# Designing a nanobody against a Nocardioides anti-sigma regulatory factor

The target is an anti-sigma regulatory factor (Ser/Thr protein kinase) from Nocardioides.

Target sequence: MQSLSVPPEADRVRLPFEVSSVTAARGFVTDELEARGAARHVVEDANIVVGELVMNAVRHGRPHDDGTIEVAWVLLDGALRFSVCDGGQVDRLEASMPSATSFGGRGLAMVERLCGAWGYDTSAGTRVVADIPAAG

Starting nanobody, numbered sequentially along the chain: QVQLQESGGGLVQAGGSLRLSCAASGSPISIYTMDWDRQAPGKQRELVATISRSGRTYYADSVKGRFTISRDNAKNTVYLQMNSLKPEDTAVYYCNASRFSYGGGPLDYWGQGTQVTVSS

This is the structural model for those sequences.
């Protein structure tokens, strides 16, 4: 699976490396989607994906040196692109996603079901990027 | 490359207010997420507030309801309004501008900081 890129037009924020940042990330994404008139089910699907990706990062990743996790988002041609990046190197995707063997496995299955595309890059921490359909 | 200069720090009594400014040059702030971070003596730097390119905000729990971040893209300046100040808010406050490069990596630019001291 090829990694998706995050373009310069994306919003990027740093959030604390904490479970509470799931709510903050969802808030940013919800505000963006509602500002663009997205349907309720699009907002609901996006909140599921954002929650799974951010929770996975805080449960299985590690913070950046400043104690934060990075999230980013941008609307691209009928999809919301969401990125989460932690500060740690992971040995393999399954290790950073051990949730694939229990609730996290259901979480990744949910991401795969709801997203048109997703990918990851471990060259500088673990970055997971997903495209959530937001058209119509 | 953006250069950032903070100002507006100083000594203030508990319960008082200060307004910090972060003046940017070299690049328009409209293309950056802007943050305020702070670092108290002997502690690690912590995120205080952020404002996205579209104007959406996030605040650390310790300052929520007391601090307000804002941006004025026309003046190329970001502000932090700090009300109901507490001694625990004593720190050096830093401005940050961040975005993604065309190569896909994150870019961060930091100011030099301004001291805020809150006396009891």
């Amino acid at each position: 699976m090829q990694s998706l890129s995050v373009p310069p037009e994306a919003d990027r924020v740093r959030l604390p490396f904490e479970v509470s940042s799931v709510t903050a990330a969802r808030g940013f994404v919800t505000d963006e989607l509602e500002a663009r008139g997205a349907a309720r089910h699009v907002v609901e699907d996006a909140n599921i994906v954002v929650g799974e990706l951010v929770m996975n990062a805080v449960r299985h990743g590690r913070p950046h040196d400043d104690g934060t996790i990075e999230v980013a988002w941008v609307l691209l041609d009928g999809a919301l692109r969401f990125s989460v990046c932690d500060g740690g190197q992971v040995d393999r995707l399954e290790a950073s996603m051990p949730s694939a063997t229990s609730f996290g496995g259901r979480g990744l299955a949910m991401v795969e079901r709801l997203c048109g595309a997703w990918g990851y890059d471990t060259s500088a921490g673990t970055r997971v990027v997903a495209d959530i359909p937001a058209a119509g | 490359q953006v250069q950032l200069q903070e100002s507006g720090g100083g000594l203030v009594q508990a319960g008082g207010s200060l307004r910090l400014s972060c003046a940017a040059s070299g690049s328009p702030i409209s293309i950056y997420t802007m943050d305020w971070d702070r670092q108290a003596p002997g502690k690690q730097r912590e995120l205080v507030a952020t404002i996205s390119r579209s104007g959406r905000t996030y605040y650390a729990d310790s300052v929520k309801g007391r601090f307000t971040i804002s941006r004025d893209n026309a003046k190329n300046t970001v502000y932090l309004q700090m009300n109901s100040l507490k001694p625990e808010d004593t720190a050096v406050y830093y401005c940050n501008a961040s975005r993604f490069s065309y190569g896909g990596g994150p870019l961060d630019y930091w100011g030099q900081g301004t001291q805020v001291t809150v006396s009891s």

Every structure and binding outcome here comes from computation, and none has been measured.

Mutant 1. We begin in CDR2 with S54D/T57S, which is predicted to diminish binding sharply. In the parent, our best design at any given point, Ser54 lies just within reach of the target's Asp11 and Glu32, and Thr57 grazes its Phe28. The mutant cannot be placed reliably on the target, so we have no new contacts to read. An aspartate between two acids plausibly suffers repulsion, but we cannot separate the two substitutions.

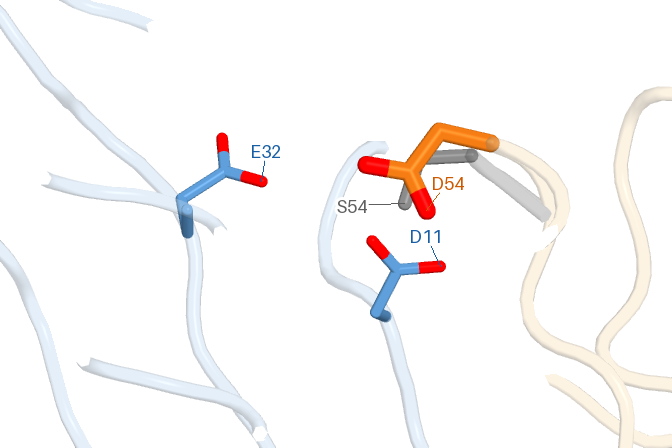
S54D, with the mutant laid onto the parent's pose, shows the old side chain in gray, the new one in orange, and target residues Asp11 and Glu32 in blue. These views use one predicted model apiece and draw its polar contacts as dashes; a bond that most other predictions lack is treated as absent in the text.

Mutant 2. T50A/R56K/T57L/P106W, spanning CDR2 and CDR3, scores below the parent. Ala50 gives up most of threonine's contact with target Val13, Lys56 moves a salt bridge from target Asp31 to Glu32, and Leu57 stays peripheral. Trp106 spreads over the target's Arg12, Arg14 and Glu70, while binder Asp108 loses its salt bridge to Arg12. The added contacts apparently fail to repay the losses.

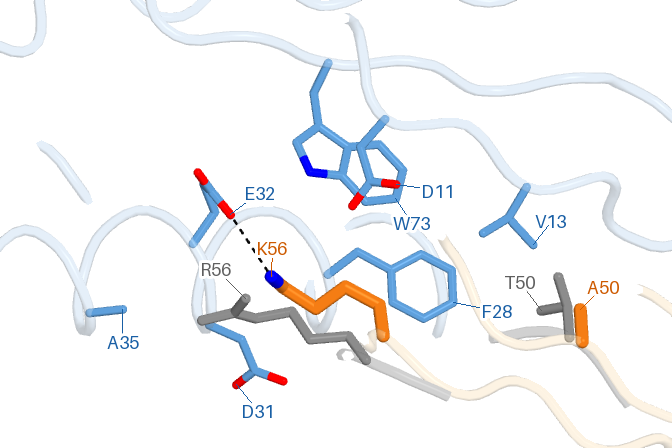
R56K and T50A are shown with target residues including Val13, Phe28, Asp31, Glu32 and Trp73.

Mutant 3. S98W, in CDR3, is computed to be strongly unfavorable. Serine hydrogen-bonds to target Arg12, whereas tryptophan lies against Arg12, Val13, Arg14 and Glu70 without that bond. Binder Phe100 also loses touch with target Val6 and Ala72, which suggests that the large ring crowds its neighbors.

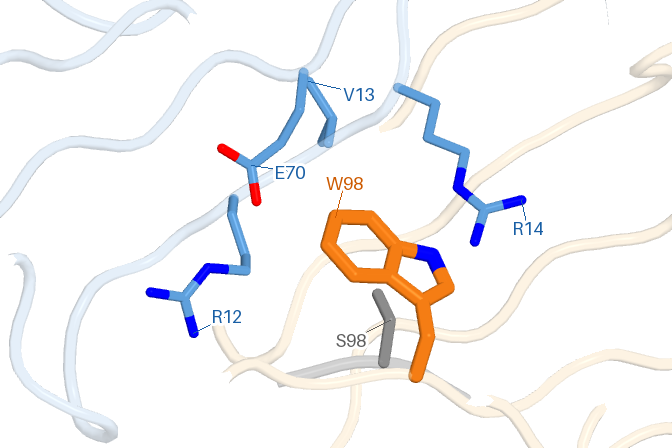
S98W appears beside target Arg12, Val13, Arg14 and Glu70.

Mutant 4. For R53Y, in CDR2, the predicted effect is negative. Tyrosine keeps the hydrogen bonds to the target's Glu9 backbone and Asp11, and adds packing against Ala10 and Asp11. Yet it removes a positive charge beside two acids, and that may matter more than the extra surface it covers.

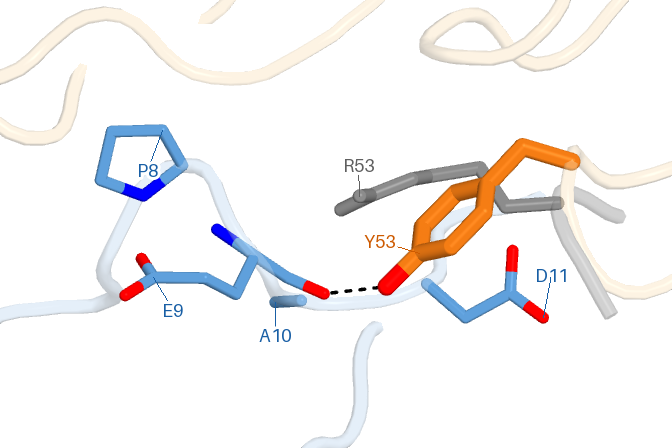
R53Y is drawn with target Pro8, Glu9, Ala10 and Asp11.

Mutant 5. S101G, in CDR3, is predicted to boost binding. Serine and glycine both merely brush target Pro8, so the contacts do not explain the gain. Glycine allows backbone angles that other residues find costly, and may let the loop settle more comfortably. This mutant becomes the parent.

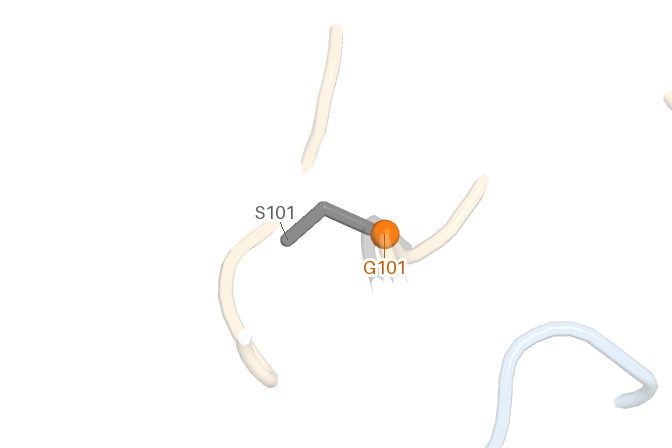
S101G is shown with no target residue near enough to draw.

Mutant 6. With R53G/D108G, in CDR2 and CDR3, the nanobody is predicted to bind much more weakly. In the parent, Arg53 hydrogen-bonds to the backbone of target Glu9 and rests on Asp11, while Asp108 forms a salt bridge with target Arg12. Neither glycine holds a lasting contact. Two attachments vanish together, so we cannot say which loss costs more.

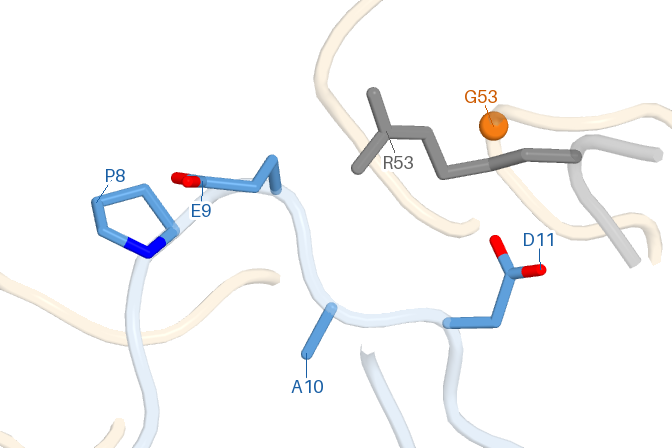
R53G is seen alongside target residues Pro8 through Asp11.

Mutant 7. R53N/T57S, both in CDR2, is computed to be unfavorable. Asn53 hydrogen-bonds to target Asp11 but drops the bond to the Glu9 backbone, and Ser57 loses threonine's faint contact with target Phe28. Taken with the tyrosine and glycine results, this suggests that position 53 prefers a long, positive side chain, though T57S may contribute.

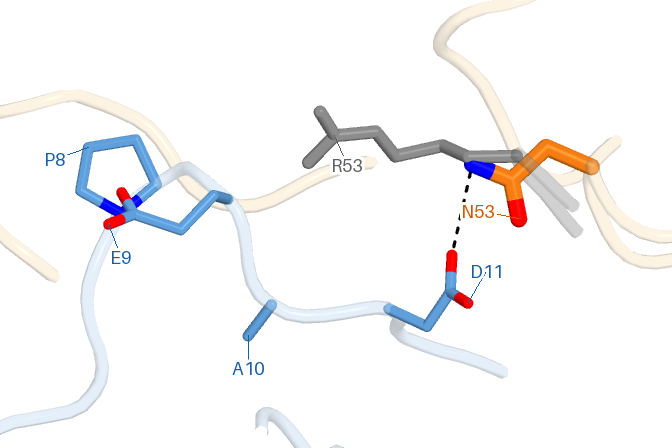
R53N is pictured with target Pro8, Glu9, Ala10 and Asp11.

Mutant 8. R56Y/D108R, in CDR2 and CDR3, scores above the parent. Arg56 makes a salt bridge with Asp31 on a target helix. Tyr56 trades that for hydrogen bonds to the side chain and backbone of Glu32, and sets its ring against the target's Asp11, Phe28 and Trp73. Binder Ser52 and Ser54 also gain hydrogen bonds to Asp11. Arg108 gives up the salt bridge to target Arg12 and leans on Arg14, close to both positive charges. That looks electrostatically awkward, so the likelier source of the gain is tyrosine, whose ring and hydroxyl suit an aromatic, acidic patch. Neither substitution is tested alone, and we carry both forward.

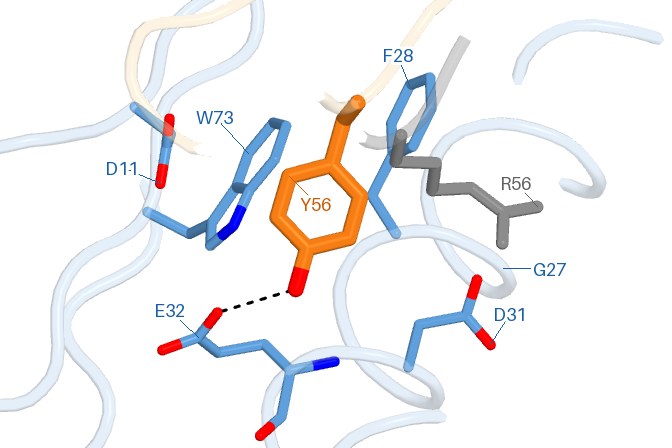
R56Y is shown among target residues including Asp11, Phe28, Asp31, Glu32 and Trp73.

Mutant 9. T33V, in CDR1, has a strongly negative predicted effect. Valine is nearly the same shape as threonine and still touches target Arg12, but it has no hydroxyl to bond with that residue's backbone. Binder Tyr56 also slips away from target Asp11. Because size hardly changes, we can reasonably infer that this hydrogen bond to the target's strand is an important anchor.

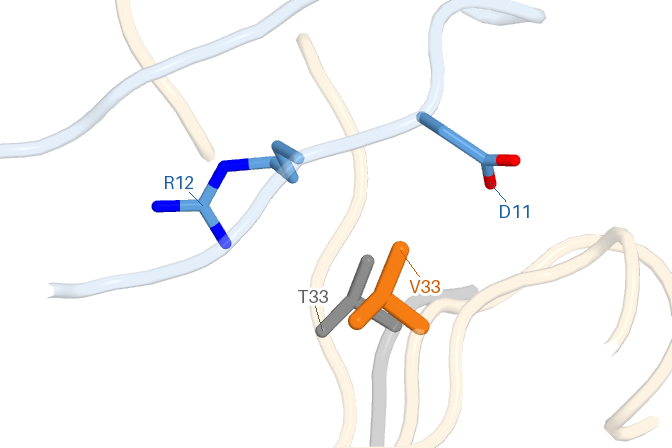
T33V appears next to target Asp11 and Arg12.

Mutant 10. D35P/S54T/S98Q/F100Y, touching all three CDRs, is predicted to diminish binding greatly. In the parent, Asp35 pairs with target Arg14, Ser54 bonds to target Asp11, and Ser98 bonds to target Arg12. Binder Phe100 covers a patch that includes the target's Val6 and Ala72. No dependable complex emerges for the mutant. Proline removes the charge at position 35 and could distort the backbone, making it a suspect, but the other substitutions may share the blame.

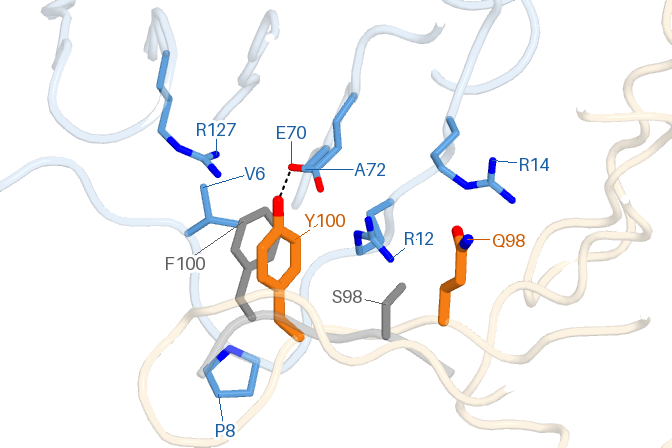
F100Y and S98Q are drawn with target residues including Val6, Pro8, Arg12, Arg14 and Glu70.

Mutant 11. R53K/F100Y/P106E/L107P, in CDR2 and CDR3, is predicted to bind more tightly. Lys53 keeps the positive charge and bonds to the backbone of target Pro8 and Ala10 in place of Glu9. Tyr100 leaves the patch that phenylalanine covers and rests on Pro8. Glu106 loses proline's marginal contacts, and position 107 stays clear of the target before and after. Notice how the rest of CDR3 responds. The backbones of Arg99 and Tyr100 now bond to target Arg12 as Ser98 lets go, Arg108 moves away from that arginine's charge, and Tyr102 reaches the target's His64 and Glu70. The gain may come from this rearranged loop, although no single substitution can claim it. All four pass into the new parent.

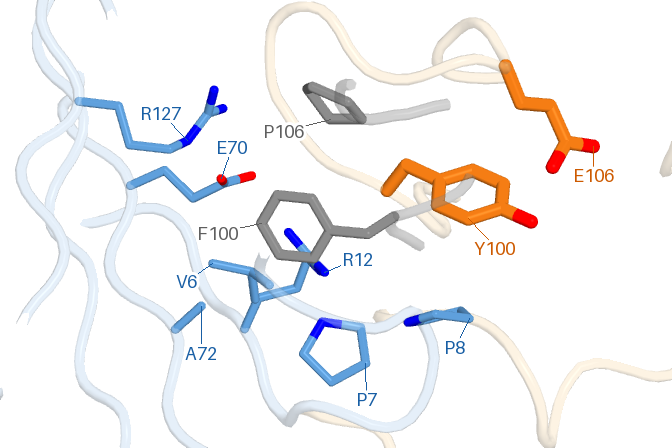
F100Y and P106E are shown with target residues including Val6, Pro8, Arg12, Glu70 and Arg127.

Mutant 12. The CDR3 reversion Y100F scores about level with the parent. Phenylalanine rests on target Pro8 and bonds through its backbone to Arg12, just as tyrosine does. The hydroxyl therefore seems dispensable, and the previous gain probably owes more to the other substitutions. The parent keeps Tyr100.

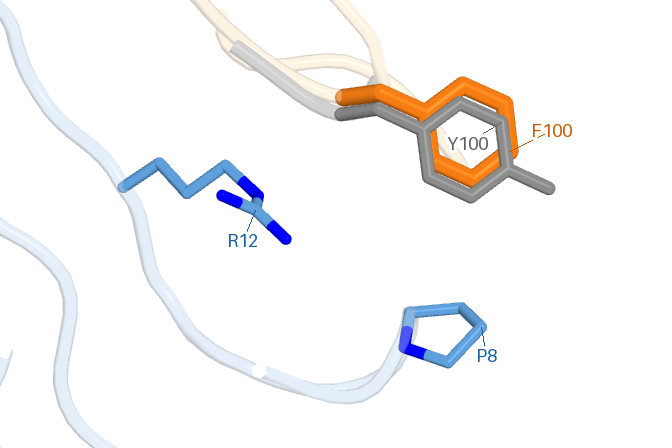
Y100F is seen with target Pro8 and Arg12.

Mutant 13. T33N/S52R/S54G/Y102H, spread across the three CDRs, is computed to be highly unfavorable. The nanobody shifts on the target. Arg52 replaces serine's hydrogen bond to target Asp11 with a salt bridge, and Gly54 bonds to target Asp31 instead of Asp11. Meanwhile, Asn33 lacks the bond to the target's Arg12 backbone, and His102 keeps none of tyrosine's contacts around target His64, Thr68 and Glu70. Binder Leu47 and Thr50 also come away from target Arg14 and Val13. A new salt bridge seems poor compensation for a loosened grip on the strand.

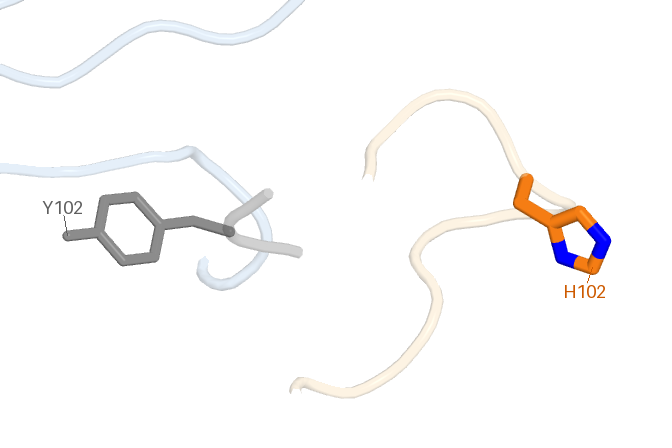
Y102H is shown with the parent laid onto the mutant's pose and no target residue near enough to draw.

Mutant 14. S52K/Y56R/Y102N/G103A, in CDR2 and CDR3, scores far below the parent. There, Ser52 bonds to target Asp11, Tyr56 and Tyr102 each combine broad packing with hydrogen bonds, and Gly103 skims target Ala124. The mutant's placement is too uncertain to interpret. Losing both aromatic rings is a plausible cause, and lysine may also be too long for the space that Ser52 occupies.

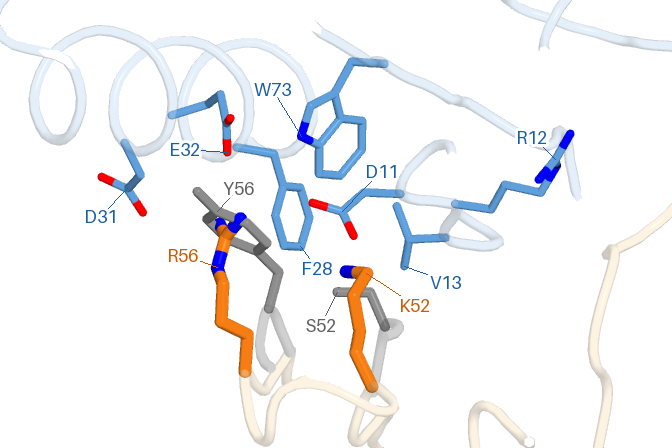
Y56R and S52K appear with target residues including Asp11, Phe28, Asp31, Glu32 and Trp73.

Mutant 15. D35R/K53R/Y100H/G101R, involving every CDR, is predicted to bind far more weakly. The parent's Asp35 pairs with target Arg14, its Lys53 and Tyr100 engage the target loop around Pro8, and its Gly101 lies near target Arg12 and Glu70. We get no trustworthy arrangement for the mutant. Arginines at 35 and 101 would bring bulk and positive charge toward the target's own arginines, a likelier problem than Arg53, which earlier parents accommodate.

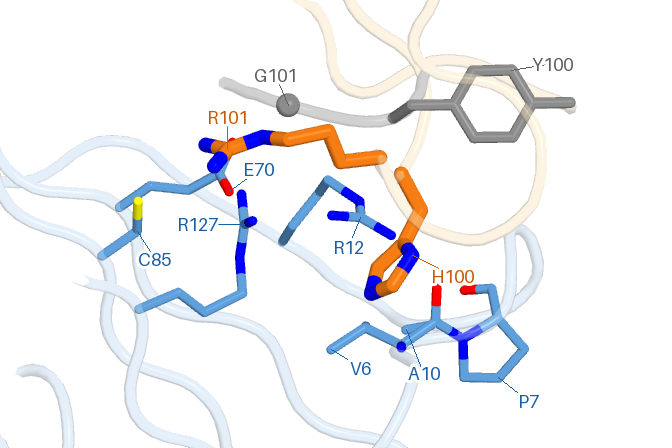
Y100H and G101R, with the mutant laid onto the parent's pose, are drawn with target residues including Val6, Arg12, Glu70 and Arg127.

Our best design overall is mutant 11, which carries R53K/R56Y/F100Y/S101G/P106E/L107P/D108R. It is predicted to bind much more tightly than the starting nanobody, and its interface is modelled with confidence.

Final sequence: QVQLQESGGGLVQAGGSLRLSCAASGSPISIYTMDWDRQAPGKQRELVATISKSGYTYYADSVKGRFTISRDNAKNTVYLQMNSLKPEDTAVYYCNASRYGYGGGEPRYWGQGTQVTVSS

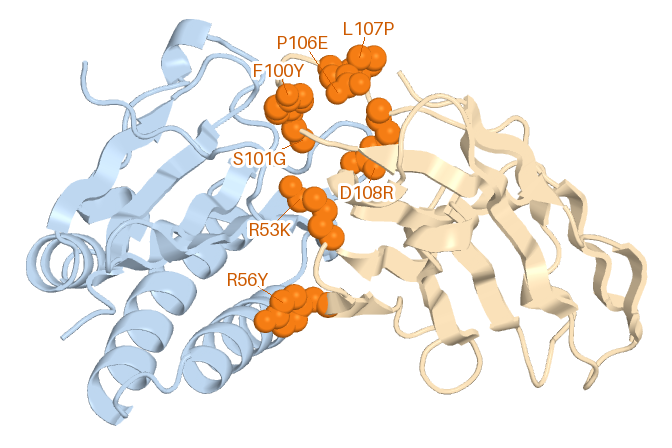
The whole final complex shows the target in pale blue and the binder in pale orange, with side chains that differ from the start as orange spheres.

So what does this target want from a binder? The predictions favor a firm hold on its strand from Asp11 to Arg14. The clearest case is binder Thr33, whose hydroxyl bonds to the Arg12 backbone. Around it, the binder's acidic Asp35 and framework Asp37 pair with target Arg14, Leu47 and Thr50 pack along the strand, and the small, polar Ser52 and Ser54 bond to target Asp11.

Beyond the strand, the predictions favor a long, positive side chain at binder position 53, beside the target's acidic loop, and tyrosine at 56, against target Phe28, Glu32 and Trp73. In CDR3 they favor glycine at 101, either phenylalanine or tyrosine at 100, and a loop shape that brings Tyr102 to target His64 and Glu70. Several of these preferences rest on combined substitutions and remain inferences.

The predictions argue against losing the hydroxyl at binder position 33, putting a bulky ring at 98, or removing the charge at 53. More tentatively, they discourage an acid at 54, arginine at 35 or 101, and giving up the tyrosines at 56 and 102.